# Redesigning an antibody Fv against a BACON domain-containing protein

The starting design was an antibody Fv that could not be placed with confidence anywhere on its target, a BACON domain-containing protein from Bacteroidota. The structures and the effects of mutations described here were all computed, and none was measured by experiment.

Target, possibly a single domain of the protein: MITCLLFGVIAQANVNLRYYNKDSKTHKFEVKIAGSTKTVEFGSSRTASVTIQGGSEKAEIKTDCGWITVTNNSKIEIKDGCIVIK

Starting design: VH: QVQLVQSGAEVKKPGSSVKVSCKASGYPFDDYTISWVRQAPGQGLEYLGIIILFMEFENYNEKFKGRVTITADKSTSTAYMELSSLRSEDTAVYYCARQPIETENQPKNDIVWGQGTMVTVSS VL: DVVMTQSPLSLPVTLGQPASISCRSSQSLLGSNKKSNLYWFQQRPGQSPRRLIYEVSNKASGVPDRFSGSGSGTDFTLKISRVEAEDVGVYYCMQRLTLNLTFGQGTKLEIK

Binder residues carry H: for the heavy chain or L: for the light chain, and target residues have no prefix. Numbering runs sequentially along each chain. Each step mutated the parent sequence, meaning the best design up to that point.

Step 1. Applied to the starting design, H:D30Y, H:F54L and H:E104R were predicted to be detrimental to binding. They replaced an acid with an aromatic ring in CDR-H1, removed a ring from CDR-H2 and reversed a charge in CDR-H3. Neither design had a reliable position on the target, so contacts could not explain the decline, and the mutations were dropped.

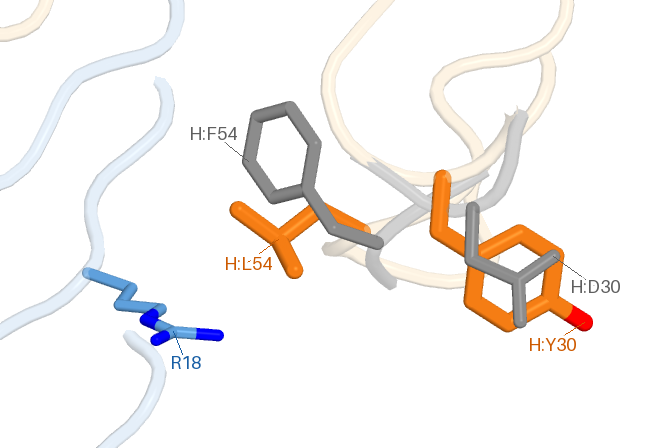
H:F54L and H:D30Y are shown with target R18, with old side chains in gray, new ones in orange and target residues in blue. Dashes in these pictures mark polar contacts in a single prediction; the discussion ignores those that don't recur across predictions.

Step 2. The pair H:D31E and L:S32G came out behind the parent sequence in the prediction. One lengthened an acidic side chain in CDR-H1, and the other removed a hydroxyl from CDR-L1 and may have loosened that loop. The binder's placement remained uncertain, leaving the cause unknown, and the starting design stayed.

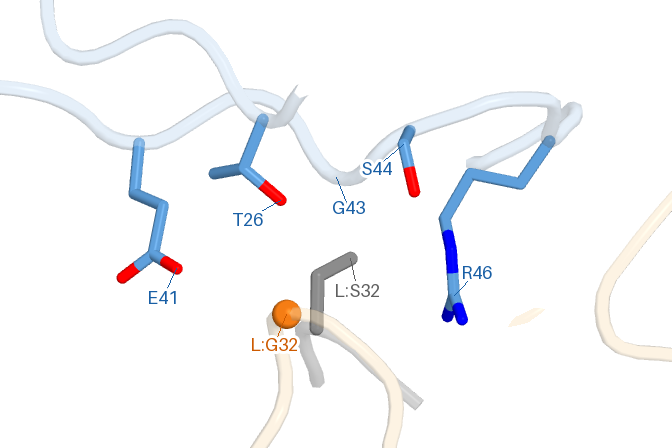
L:S32G is shown with target T26, E41, G43, S44 and R46.

Step 3. With L:S32D and L:T98D, modelled binding strength was higher than for the parent sequence. The Fv now took up a well-defined position against the target's strands and neighbouring loops. In CDR-L1, L:D32 rested against T26 and hydrogen bonded to it, backbone included, and to S44. In CDR-L3, L:D98 only grazed S45. A carboxylate is a good acceptor for hydroxyls and backbone amides, so L:D32 looked the likelier contributor, although the two mutations were never separated. Both were carried forward.

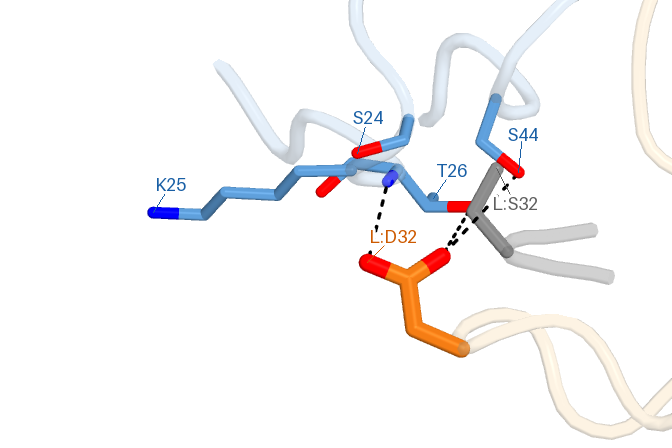
L:S32D is shown with target S24, K25, T26 and S44.

Step 4. For H:T33L, H:F57Y and L:K35R, the computed verdict was an equivalent binder. In CDR-H1, H:L33 packed against T47, which the threonine had only brushed. In CDR-H2, H:Y57 lay on Y20 and K22 as the phenylalanine had, while neither L:K35 nor L:R35 in CDR-L1 made lasting contact. Elsewhere, H:E102 gained a main-chain hydrogen bond with T47 and packing on A48. H:D31 formed a salt bridge with R18 but lost its backbone hydrogen bond to that residue and its salt bridge with K75, and L:D32 lost its bond to the T26 backbone. Gains and losses may have cancelled, and the parent sequence was retained.

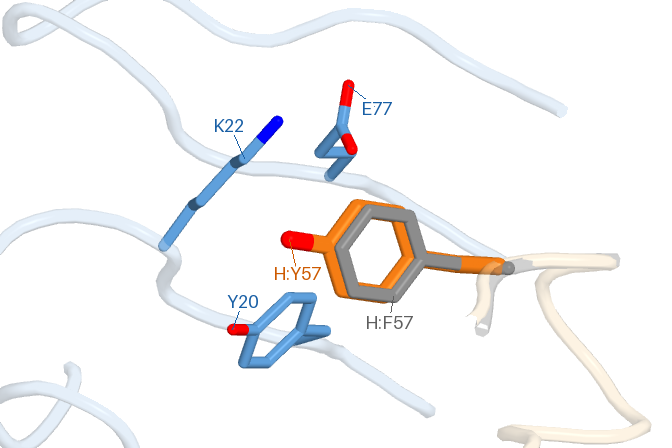
H:F57Y is shown with target Y20, K22 and E77.

Step 5. Under H:M55F and H:F57W, predicted affinity fell sharply. In the parent sequence, H:M55 lay across Y20, I76, E77 and K86, with H:F57 beside it on Y20 and K22. The variant could no longer be placed reliably. A rigid ring in place of a flexible chain, next to an enlarged aromatic, plausibly crowded CDR-H2 around Y20. Both mutations were discarded.

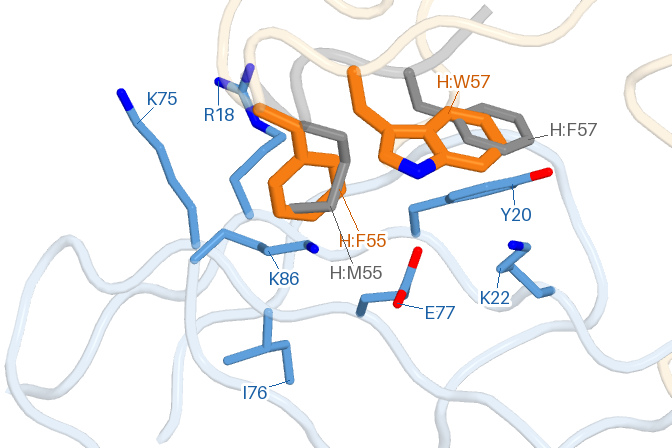
H:M55F and H:F57W are shown with target Y20, K22, I76, E77 and K86.

Step 6. Introducing H:F54L and L:L97P was predicted to be highly detrimental to binding. H:F54 had been seated among R18, Y19, T47 and K75, where a flat ring can lie along the long arginine and lysine side chains. L:L97 had made only glancing contact with S45. The defined binding mode disappeared, perhaps because leucine could not stand in for the ring, or because proline distorted CDR-L3. Neither mutation was kept.

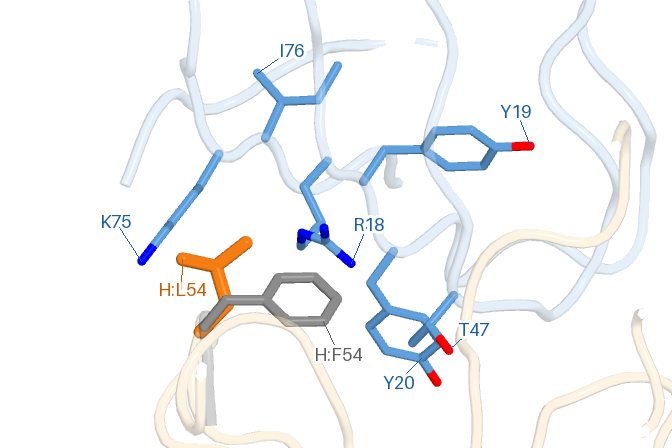
H:F54L is shown with target R18, Y19, T47 and K75.

Step 7. The combination of H:D30S and H:I52V finished far behind the parent sequence in the calculation. H:D30 had scarcely reached K75, whereas H:I52 in CDR-H2 had packed against Y20 and T47. The variant found no dependable position and was set aside. Valine may have left a gap in that packing, though removing a negative charge near K75 could also have mattered.

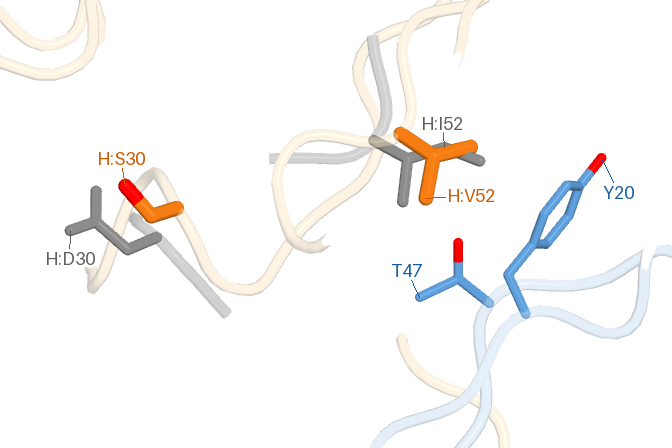
H:I52V and H:D30S are shown with target Y20 and T47.

Step 8. With L:N33D and L:N37H, both in CDR-L1, modelled binding strength was about level with the parent sequence. L:N33 had skimmed T26, E41 and R46, and the aspartate formed a salt bridge with R46. L:H37 kept the asparagine's hydrogen bond to R46 and added packing against it. These contacts looked favorable and did not explain the lack of gain. The parent sequence stayed as it was.

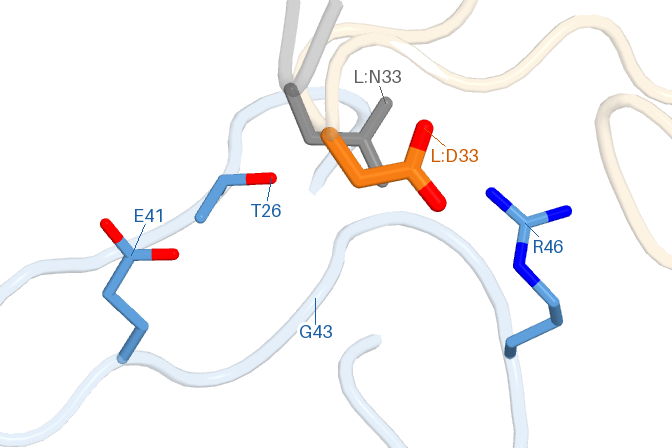
L:N33D is shown with target T26, E41, G43 and R46.

Step 9. For H:D31S, H:I101Y and L:L99I, the predicted result was an impaired binder. H:D31 had held R18 through packing and a backbone hydrogen bond, and K75 through a salt bridge. H:I101 in CDR-H3 had rested on R18, A48 and S49, and L:L99 in CDR-L3 on Y20. The variant's placement was too uncertain to assign new contacts. The lost charge, the bulkier tyrosine or the altered branching beside Y20 could each have been responsible, and all were dropped.

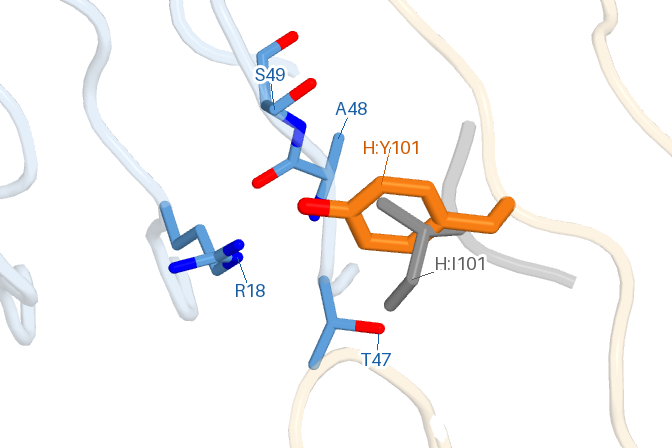
H:I101Y is shown with target R18, T47, A48 and S49.

Step 10. Under H:M55L and L:G31K, computed affinity went up. H:L55 kept the methionine's packing on Y20, E77 and K86 but no longer reached I76. In CDR-L1, L:K31 lightly touched S44 and S45, where glycine had made no consistent contact. CDR-H3 also engaged more closely: H:I101 packed against T47, and H:E102 gained a main-chain hydrogen bond with T47 and packing on A48. Leucine is less flexible than methionine and lysine restricts the backbone more than glycine, so either might have steadied its loop. Both entered the parent sequence.

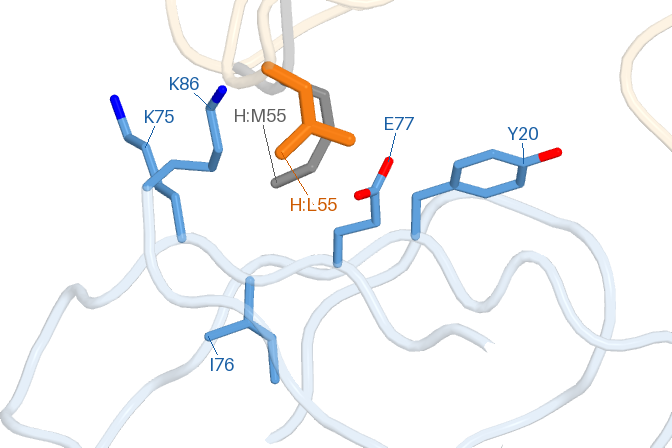
H:M55L is shown with target Y20, K75, I76, E77 and K86.

Step 11. Applied to this binder, H:T33H and H:E104L were predicted to harm binding severely. H:T33 had just reached T47, and H:E104 had packed against V50. With the mutations, the Fv lost its settled position. The histidine ring may have fitted poorly beside T47, or leucine may have been ill suited to a largely polar stretch of CDR-H3. Neither was carried forward.

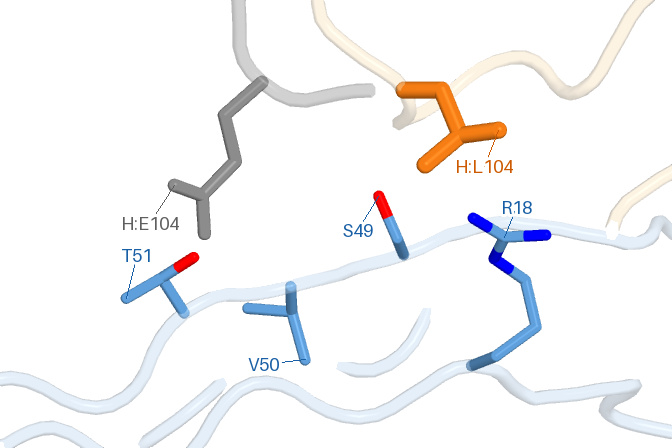
H:E104L is shown with target R18, S49, V50 and T51.

Step 12. The pair H:L55F and L:N37V came out far behind the parent sequence in the prediction. H:L55 had covered Y20, E77 and K86, while L:N37 by now made only marginal contact with R46. No reliable complex emerged, and the pair was rejected. As in step 5, H:F55 accompanied a large loss, suggesting that the site disfavored a ring, although each time another mutation could have been to blame.

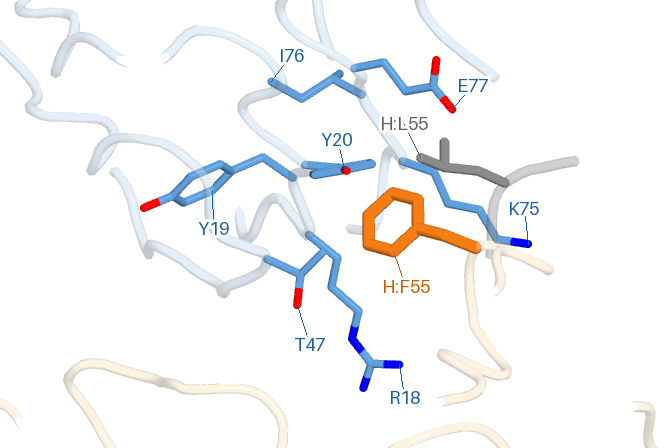
H:L55F is shown with target Y20, K75, I76 and E77.

Step 13. With H:T33L, H:F57Y and L:N37Q, predicted binding strength was far higher than for the parent sequence. H:L33 turned a faint contact with T47 into packing, and H:Y57 stayed on Y20 and K22. L:Q37 gave up the asparagine's slight contact with R46. Nearby, K75 gained a salt bridge from H:D30 and packing from H:L55, so the heavy-chain loops seemed better seated. The same heavy-chain mutations had brought no net gain alongside L:K35R in step 4. The difference could have come from L:N37Q, from keeping L:K35 or from the mutations adopted in step 10. All three new mutations were kept.

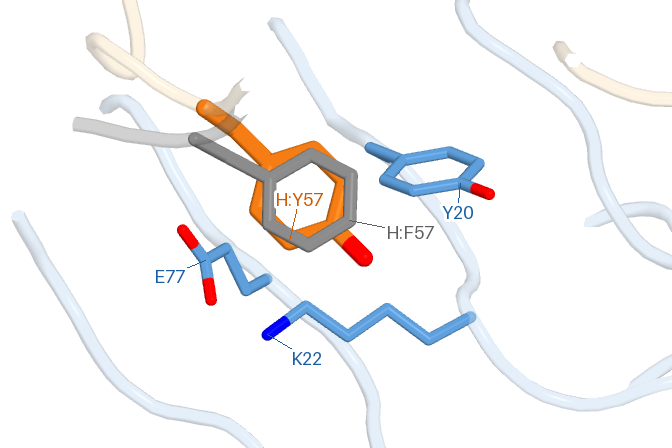
H:F57Y is shown with target Y20, K22 and E77.

Step 14. For H:L55I and H:E104R, the modelling indicated an equivalent binder. Isoleucine reproduced leucine's packing on Y20, K75, E77 and K86. H:E104 had only skirted S49, V50 and T51, and arginine made no stable contact, which may be why the charge reversal was tolerated. H:D31 regained its backbone hydrogen bond and packing with R18, and L:K34 came to rest on R46. Against that, H:D30 lost its salt bridge with K75 and H:F54 its packing on T47. The parent sequence was retained.

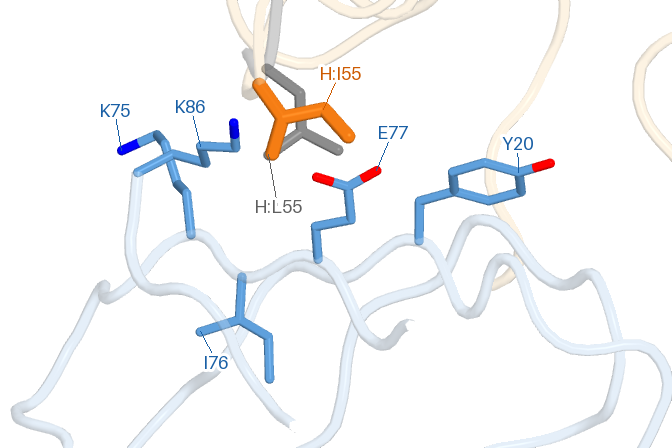
H:L55I is shown with target Y20, K75, I76, E77 and K86.

Step 15. Under H:L33F and H:F54V, expected affinity dropped steeply. H:L33 and H:F54 had both pressed on T47, with H:F54 also against R18, Y19 and K75. The variant had no trustworthy placement and was discarded. Valine was probably too small to replace the ring, H:F33 may have crowded T47, or both.

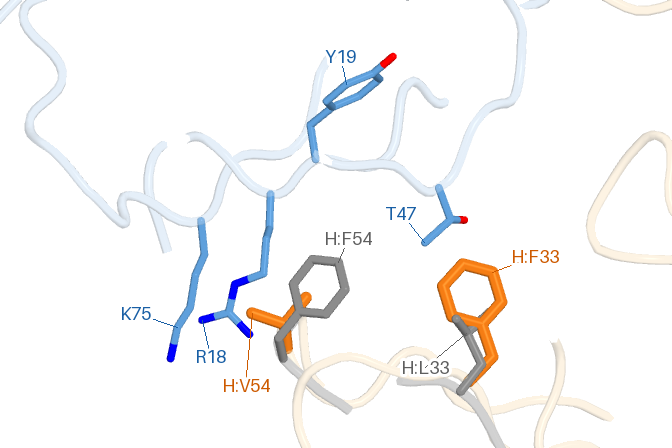
H:F54V and H:L33F are shown with target R18, Y19, T47 and K75.

The best design overall came from step 13. It carried H:T33L, H:M55L, H:F57Y, L:G31K, L:S32D, L:N37Q and L:T98D, had a confidently modelled interface and was predicted to bind far better than the start.

Final design: VH: QVQLVQSGAEVKKPGSSVKVSCKASGYPFDDYLISWVRQAPGQGLEYLGIIILFLEYENYNEKFKGRVTITADKSTSTAYMELSSLRSEDTAVYYCARQPIETENQPKNDIVWGQGTMVTVSS VL: DVVMTQSPLSLPVTLGQPASISCRSSQSLLKDNKKSQLYWFQQRPGQSPRRLIYEVSNKASGVPDRFSGSGSGTDFTLKISRVEAEDVGVYYCMQRLDLNLTFGQGTKLEIK

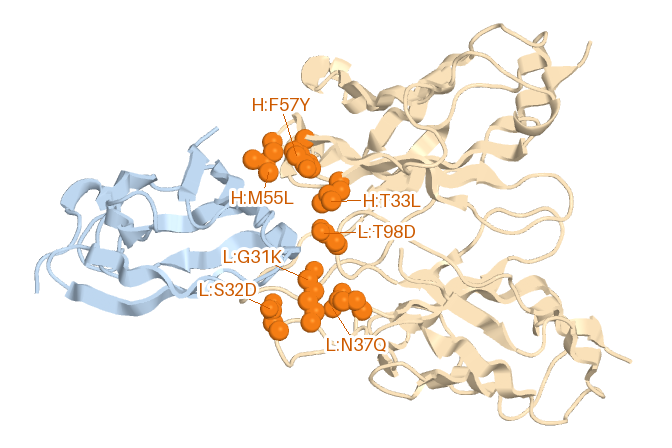
The whole final complex is shown with the target in pale blue, the binder in pale orange and the side chains that differ from the start as orange spheres.

For this target, the predictions favored hydrophobic packing centred on Y20 and T47, supplied mainly by CDR-H2. That meant an aromatic ring at H:54 against R18, Y19 and K75, isoleucine at H:52, leucine or isoleucine at H:55, and tyrosine or phenylalanine at H:57. Leucines at H:33 and L:99 and isoleucine at H:101 completed the patch.

Around it, they favored acidic side chains facing the target's basic and hydroxyl-bearing residues. In the final model, H:D30 paired with K75, H:D31 with R18, and both H:E102 and L:D32 with R46. H:E102 also made main-chain hydrogen bonds with T47 and S49. On the light chain, L:D32 hydrogen bonded to T26 and the S44 backbone, L:D98 to Y20, and the basic L:K31 to the S45 backbone. The charge match remained imperfect, with H:K108 and L:K34 near R46, and L:D32 near E41.

The predictions argued against rings at H:33, H:55 or H:101, tryptophan at H:57, smaller side chains at H:52 or H:54, proline at L:97 and removal of the acids at H:30 and H:31. Since every step combined mutations, each preference remained an inference, best supported where a pattern recurred: keeping the ring at H:54, and keeping rings out of H:33 and H:55.